Mutations in a nanobody designed against a VRR-NUC domain protein

The target, a VRR-NUC domain-containing protein from metagenomes: MKRKDRFKIRITENNVKRLVKDYLDIKGYFHFPITQGLGAYKGIPDRIAVKNGKTIYIEVKKPGGKQSEHQIKFQVDLERAGGEYILITCFEDLINKII

The starting nanobody (VHH): QVQLQESGGGLVQPGGSLRLSCAASGSVSNILFMGWYRQVPGKERELVATIFKHGNTYFADSARGRFTISRGNAKNTVYLQMNNLKPEDTAVYYCWSESKGYGYIKTWGQGTQVTVSS

Folding the sequences together gives this model.
Amino acid sequence: MKRKDRFKIRITENNVKRLVKDYLDIKGYFHFPITQGLGAYKGIPDRIAVKNGKTIYIEVKKPGGKQSEHQIKFQVDLERAGGEYILITCFEDLINKII
Amino acid sequence: QVQLQESGGGLVQPGGSLRLSCAASGSVSNILFMGWYRQVPGKERELVATIFKHGNTYFADSARGRFTISRGNAKNTVYLQMNNLKPEDTAVYYCWSESKGYGYIKTWGQGTQVTVSS
Repeated sequence: MKRKDRFKIRITENNVKRLVKDYLDIKGYFHFPITQGLGAYKGIPDRIAVKNGKTIYIEVKKPGGKQSEHQIKFQVDLERAGGEYILITCFEDLINKII
Repeated sequence: QVQLQESGGGLVQPGGSLRLSCAASGSVSNILFMGWYRQVPGKERELVATIFKHGNTYFADSARGRFTISRGNAKNTVYLQMNNLKPEDTAVYYCWSESKGYGYIKTWGQGTQVTVSS
């Protein structure tokens, strides 16, 4: 047997997206993903969530992941316009940033 | 209200295993998340593992691959199985929960000491 007995467990972006979805469901948000395609607005985040008249724009990355230049610009423009942008990379981000 | 009671802590040699238990009582139907934090003296509490009401789990990097979290048959007890323990796992382990009431309420247990030492 050549394989060492160790487990490689890596959190993927899709794992975090699943956590975000479940968290928002349990917290009672109306939410939906944003599907990006060719010609989509550059830097648009992964999901919109709404509760009590408040809309938040949620970008999801795996742990240690960074926003692209387009995503940073989107966040700046959105926040300048009074919108709320939240970056989520792990469960602790969810608990601390999304009430 | 929810009350949490931890058990299962103790002294163990490096490489050993411990199983922590957390029994929830009171308004348990309102619980959304249960899990474990740990605290080393002089540091902030850090997340170890969480189990969602509907069964999804999450692990901090330090715990992934060595720890598992599960529910008991009654669903009001959560277990943290800790394997291949290392000295840096020495800490007070706190069960925590978040429940929905008027707002969201976090509840902590009293903590159970885990010591990994030769």

The site was largely helical. Target residues Leu19, Tyr23, Ile26 and Phe91, together with Ile11 from a loop, formed a hydrophobic surface accompanied by the charges of Asp22, Lys27 and Glu92. The starting nanobody engaged it with its CDR loops and part of its framework, gathering Phe33, Leu47, Thr50, Phe52, Tyr58 and Trp96 around target Phe91. Residues are numbered sequentially along each chain, without an antibody numbering scheme.

All structures and effects were computed rather than measured, and real binding may differ. Each design was made from the best one so far, called the baseline, and compared with it.

With glutamine in place of Tyr104 in CDR3, predicted binding was weaker. The tyrosine had rested against target Lys27 and hydrogen-bonded to its backbone. Glutamine can also form hydrogen bonds, but lacks a ring to lay along the lysine's carbon chain. That may explain the loss, although the design could not be placed reliably on the target.

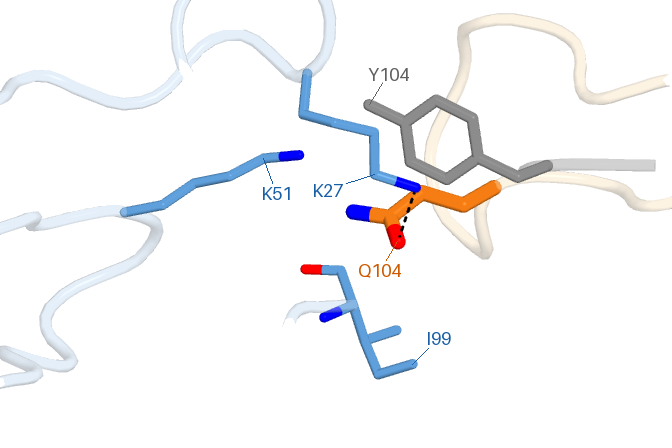
Glutamine (new side chain, orange) in place of Tyr104 (old side chain, gray), with target Lys27, Lys51 and Ile99 in blue. Only one of the repeated predictions is pictured each time, with dashes for its possible hydrogen bonds; the text goes by what most predictions agree on, which may be fewer bonds.

Leucine in place of Asn56 in CDR2 ranked lower than the baseline. The asparagine had donated a hydrogen bond to target Asp22, which leucine, though similar in size, cannot do. The new binding arrangement was uncertain, but a hydrocarbon was probably a poor neighbor for the acidic group.

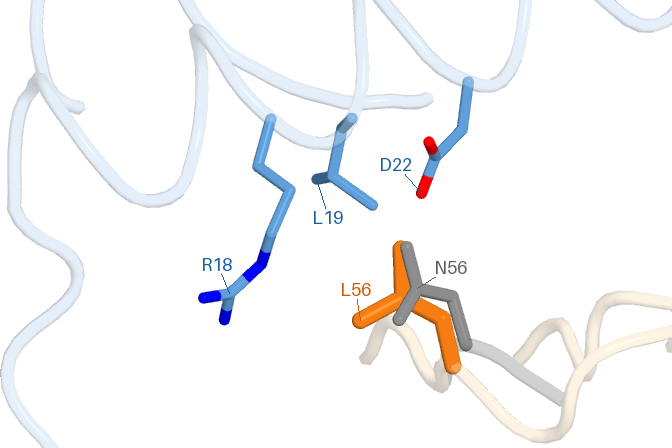
Leucine in place of Asn56, with target Arg18, Leu19 and Asp22.

Tryptophan in place of Phe33 in CDR1 improved predicted binding, and this design became the baseline. Phenylalanine had touched target Tyr23, Ile26 and Phe91, whereas the larger ring touched only Phe91. Elsewhere, binder Tyr37 gained packing and a hydrogen bond with target Glu92 as binder Leu47 lost contact with it, and binder Asn56 settled against target Asp22. The benefit may therefore have come from adjustments across the interface more than from the ring's own contacts.

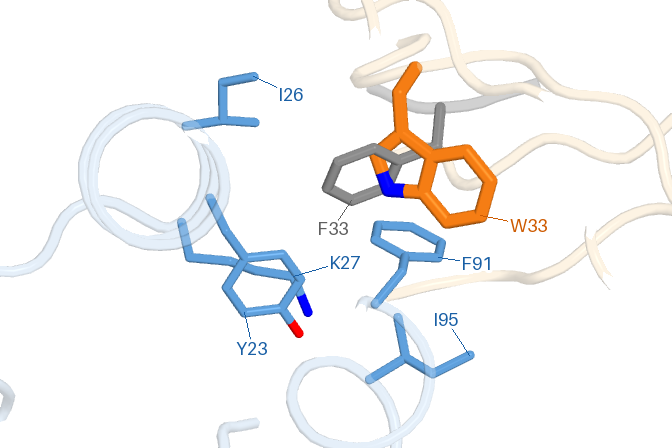
Tryptophan in place of Phe33, with target Tyr23, Ile26, Lys27 and Phe91.

Tyrosine in place of Phe52 in CDR2 was computed to be highly unfavorable. In the baseline, the phenyl ring lay against target Leu19, Asp22, Ile26 and Phe91. The mutation added only a hydroxyl, yet no dependable model of the complex emerged. There may have been no room or polar partner for a hydroxyl at the ring's far end.

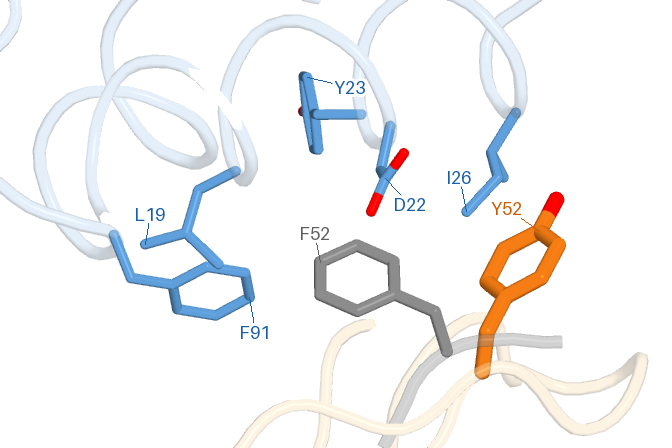
Tyrosine in place of Phe52, with target Leu19, Asp22, Ile26 and Phe91.

Glutamate in place of Tyr58 in CDR2 was expected to reduce affinity greatly. The tyrosine had covered target Ile11, Leu19 and Phe91, and without it the nanobody's position was uncertain. A carboxylate is costly to remove from water, and these nonpolar residues presumably offered nothing in return.

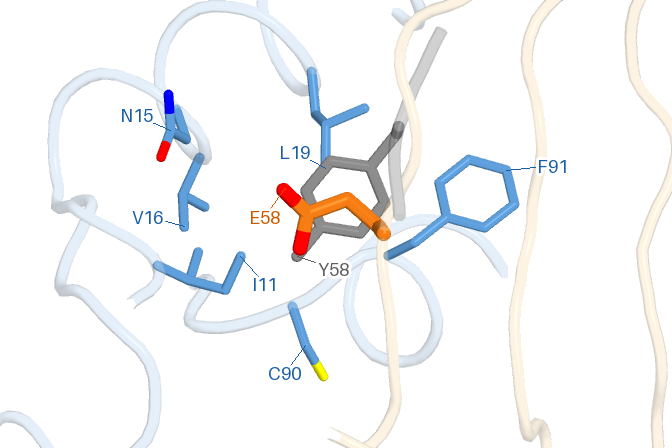
Glutamate in place of Tyr58, with target Ile11, Leu19 and Phe91.

The design with lysine in place of Asn56 ranked lower. Lysine still packed against target Asp22 and exchanged the asparagine's hydrogen bond for a salt bridge, so the contacts alone did not explain the result. The cost of restraining a long side chain, or of bringing a positive charge near target Arg18, may have outweighed the new pairing.

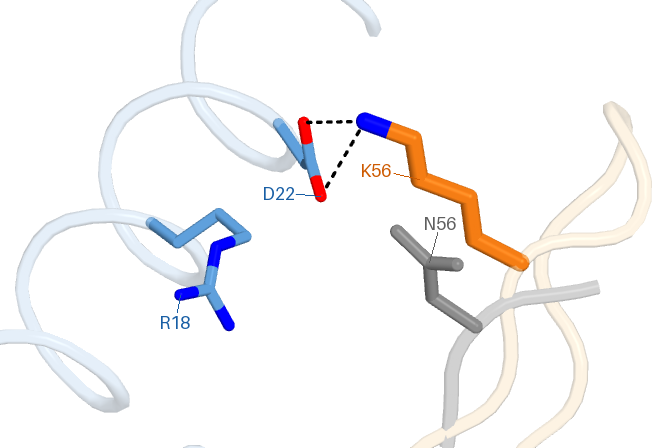
Lysine in place of Asn56, with target Arg18 and Asp22.

Lysine in place of Tyr104 made predicted binding much weaker. In this baseline, the tyrosine leaned on target Lys27 and hydrogen-bonded to target Lys51. The mutation gave no trustworthy arrangement, plausibly because it both removed the ring and set a positive charge among the target's lysines.

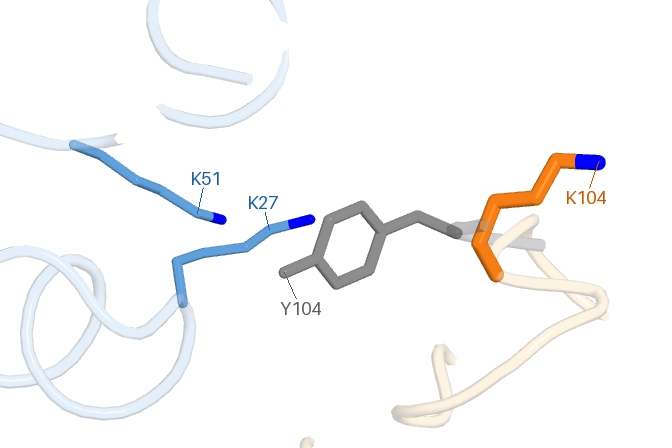
Lysine in place of Tyr104, with target Lys27 and Lys51.

Phenylalanine in place of Leu32 in CDR1 ranked far lower. Leucine had made a hydrophobic contact with target Ile26, while the contacts of its replacement could not be established. Both side chains are nonpolar, which suggested that the bulk or flat shape of the ring was the difficulty.

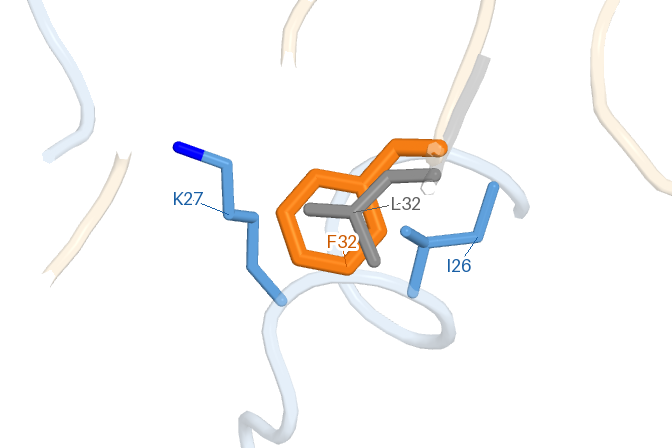
Phenylalanine in place of Leu32, with target Ile26 and Lys27.

With isoleucine in place of Asn56, predicted binding was sharply reduced. Like leucine, isoleucine could not supply the hydrogen bond to target Asp22, and it too left the complex poorly defined. Together with the lysine result, this pointed to a preference for a compact, neutral hydrogen-bond donor here.

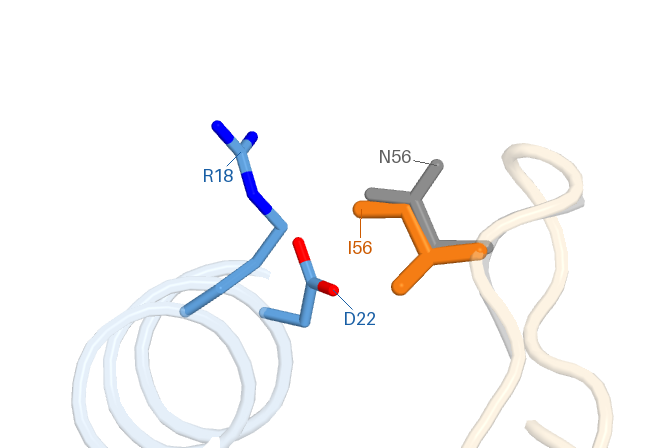
Isoleucine in place of Asn56, overlaid on the baseline pose, with target Arg18 and Asp22.

Glycine in place of Leu32 was computed to be strongly unfavorable. It removed the side chain that had met target Ile26 and may also have loosened CDR1; no reliable placement was found. Since both a larger and a smaller residue fared poorly, leucine appeared well matched to this spot.

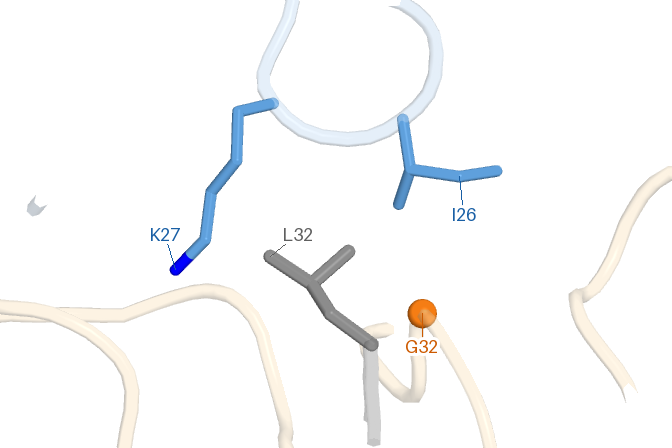
Glycine in place of Leu32, with target Ile26 and Lys27.

Serine in place of Phe52 was expected to enhance affinity, and it joined Trp33 in the baseline. The ring's contacts with target Leu19, Asp22, Ile26 and Phe91 gave way to a hydrogen bond with Asp22. Unlike tyrosine, serine holds its hydroxyl close to the backbone, where it apparently suited the aspartate. The smaller residue may also have made room for binder Trp33, which now reached target Tyr23, Ile26 and Lys27 as well as Phe91.

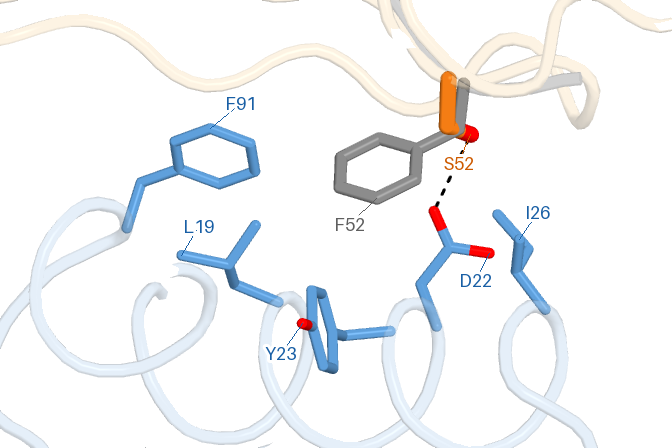
Serine in place of Phe52, with target Leu19, Asp22, Ile26 and Phe91.

With tyrosine in place of Trp33, predicted binding was stronger, and the mutation was carried forward alongside Ser52. Tyrosine kept the contacts with target Tyr23, Ile26 and Phe91 but gave up the one with Lys27. No new contact accounted for the gain, though the smaller ring may have fitted the hydrophobic surface more comfortably.

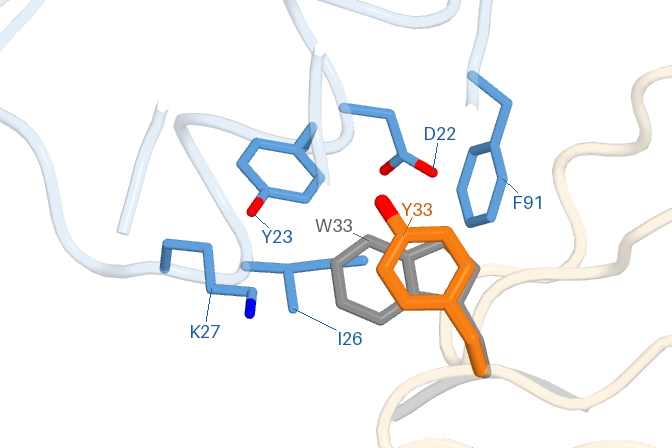
Tyrosine in place of Trp33, with target Tyr23, Ile26, Lys27 and Phe91.

Methionine in place of Tyr58 reduced predicted binding. It preserved the packing against target Ile11 and Leu19 but no longer met Phe91. A flexible hydrophobic chain thus seemed able to do only part of the work of the aromatic ring.

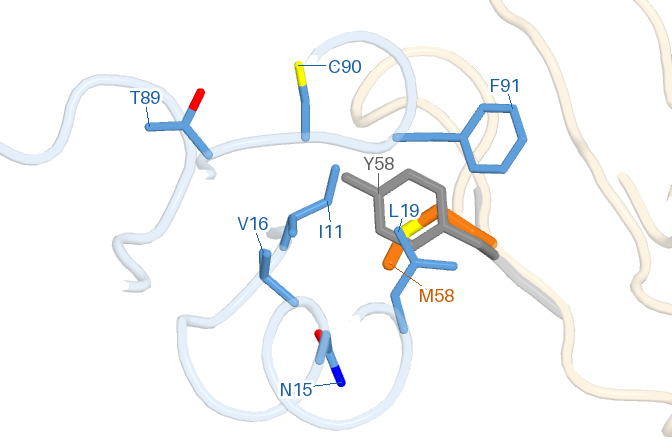
Methionine in place of Tyr58, with target Ile11, Leu19 and Phe91.

The design with alanine in place of Tyr33 ranked far lower. The nanobody adopted a different orientation, in which the alanine touched target Asn96 instead of Tyr23, Ile26 and Phe91. A methyl group was probably too small to hold CDR1 on the original surface.

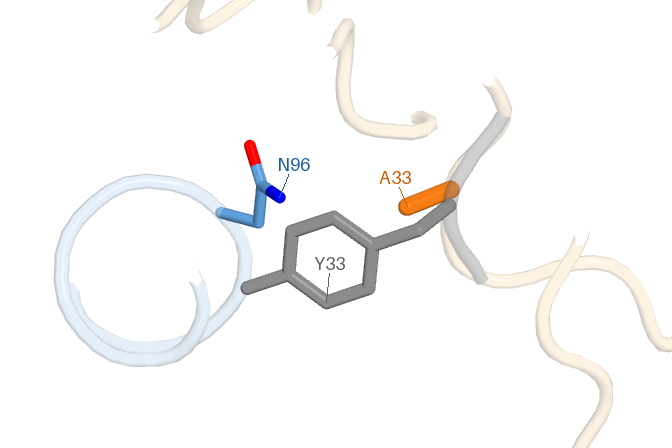
Alanine in place of Tyr33, with the baseline binder overlaid on the variant's pose and target Asn96 shown.

Arginine in place of Tyr102 in CDR3 left predicted binding essentially unchanged, and the baseline was retained. Neither side chain made a persistent contact with the target, which probably explained why so large a change in chemistry mattered so little.

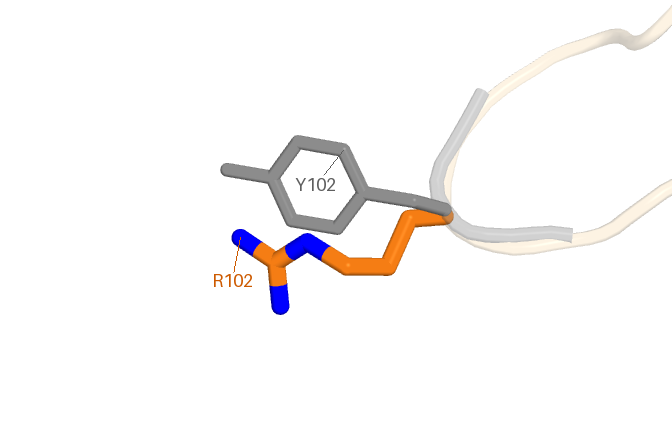
Arginine in place of Tyr102, with no target residue near enough to be drawn.

Isoleucine in place of Tyr33 was expected to reduce affinity substantially. The nanobody shifted, leaving isoleucine against target Asn96 rather than the tyrosine's partners Tyr23, Ile26 and Phe91. Binder Leu32 also parted from target Ile26, and binder Arg64 from target Arg10. Hydrophobic character alone seemed insufficient at position 33 to keep the wider interface in register.

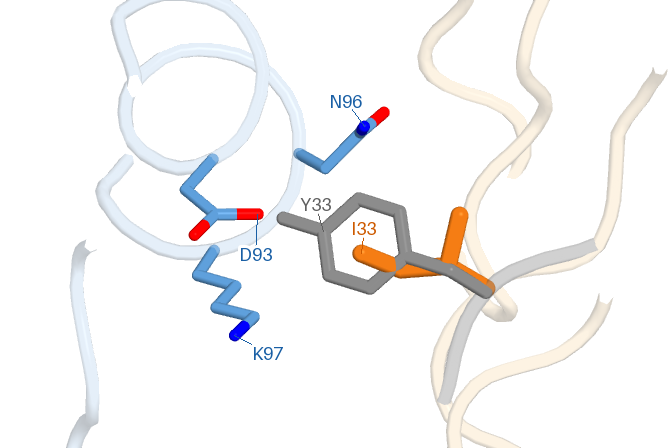
Isoleucine in place of Tyr33, with the baseline binder overlaid on the variant's pose and target Asp93, Asn96 and Lys97 shown.

With leucine in place of Tyr33, predicted binding was much weaker. The modelled complex was too uncertain to show whether any packing on target Tyr23, Ile26 or Phe91 survived. Taken with alanine and isoleucine, the result suggested that this partly aromatic surface called for a flat ring.

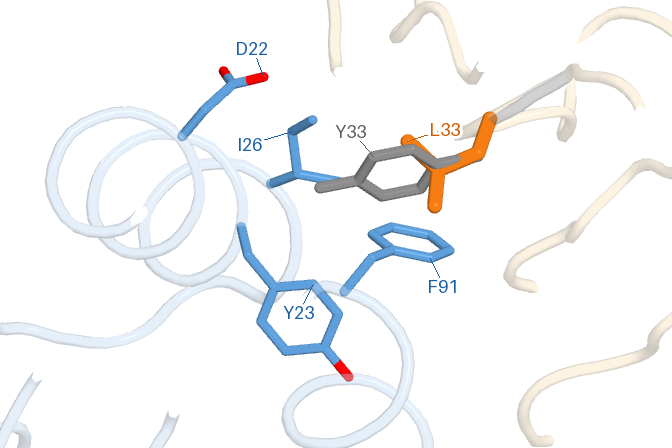
Leucine in place of Tyr33, overlaid on the baseline pose, with target Tyr23, Ile26 and Phe91.

Aspartate in place of Ser52 was computed to be very unfavorable. Where serine had hydrogen-bonded to target Asp22, a like charge now sat close to it, and binder His54 and Asn56 lost their hydrogen bonds to the same residue. The new aspartate touched target Ile26, while binder Lys53 ceased to. Binder Tyr104 gained a hydrogen bond to the backbone of target Lys27, but this did not compensate. Repulsion had most likely disrupted the polar network around Asp22.

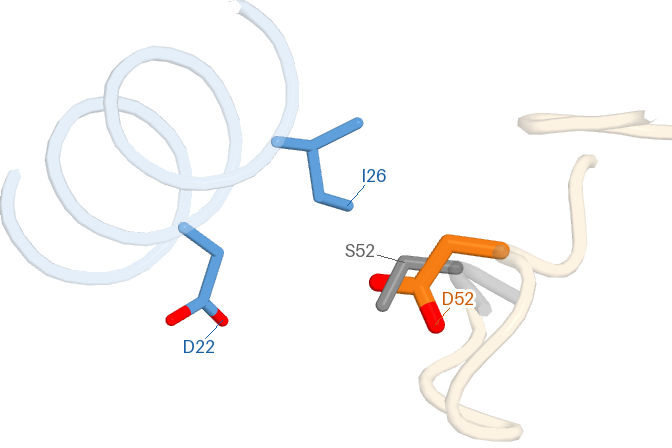
Aspartate in place of Ser52, with target Asp22 and Ile26.

Arginine in place of Tyr58 greatly reduced predicted binding. The ring that had spanned target Ile11, Leu19 and Phe91 was gone, and the nanobody had no well-defined position. As glutamate had behaved similarly, this hydrophobic patch appeared to disfavor charge of either sign.

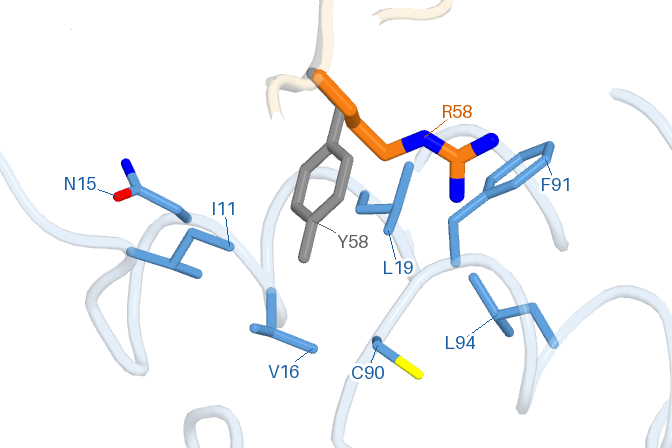
Arginine in place of Tyr58, overlaid on the baseline pose, with target Ile11, Leu19 and Phe91.

The best design overall carried tyrosine in place of Phe33 and serine in place of Phe52. It ranked far higher than the starting nanobody, and its interface was predicted with confidence.

Final sequence: QVQLQESGGGLVQPGGSLRLSCAASGSVSNILYMGWYRQVPGKERELVATISKHGNTYFADSARGRFTISRGNAKNTVYLQMNNLKPEDTAVYYCWSESKGYGYIKTWGQGTQVTVSS

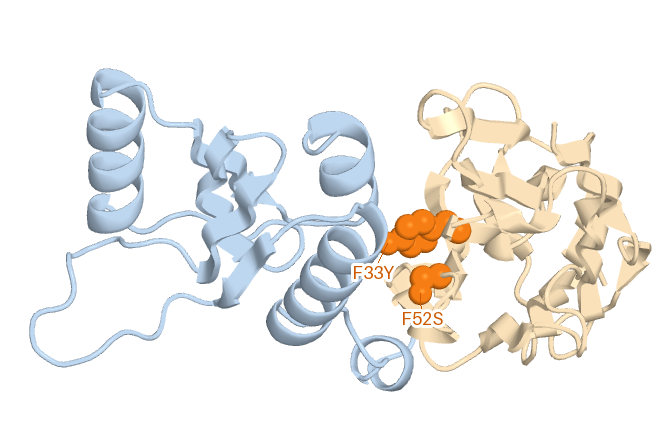
The whole final complex, with the target in pale blue, the binder in pale orange and its changed side chains, Tyr33 and Ser52, as orange spheres.

Overall, the predictions favored aromatic side chains over the target's hydrophobic surface. Binder Tyr33 covered target Tyr23, Ile26 and Phe91, and binder Tyr58 covered target Ile11, Leu19 and Phe91. Small or aliphatic residues at position 33 and charged ones at 58 were strongly disfavored, and methionine at 58 also fell short. Leucine was preferred at binder position 32, against target Ile26, and tyrosine at 104, against target Lys27, whereas position 102 tolerated arginine. In the final model, binder Leu47, Thr50 and Trp96 also met target Phe91, binder Tyr37 bonded to target Glu92, and binder Glu98 paired with target Lys27, while framework Asp61 and Arg64 lay along the target loop around Ile11. These positions were never varied, so their preferences remained untested.

Around target Asp22, the predictions favored compact, neutral hydrogen-bond donors in CDR2: serine at 52 and asparagine at 56, supported by His54. The substitutions to avoid there were aspartate or tyrosine at 52, and branched hydrocarbons or lysine at 56. The binder computed to suit this target best thus combined rings on the surface around Phe91 with short polar side chains directed at Asp22.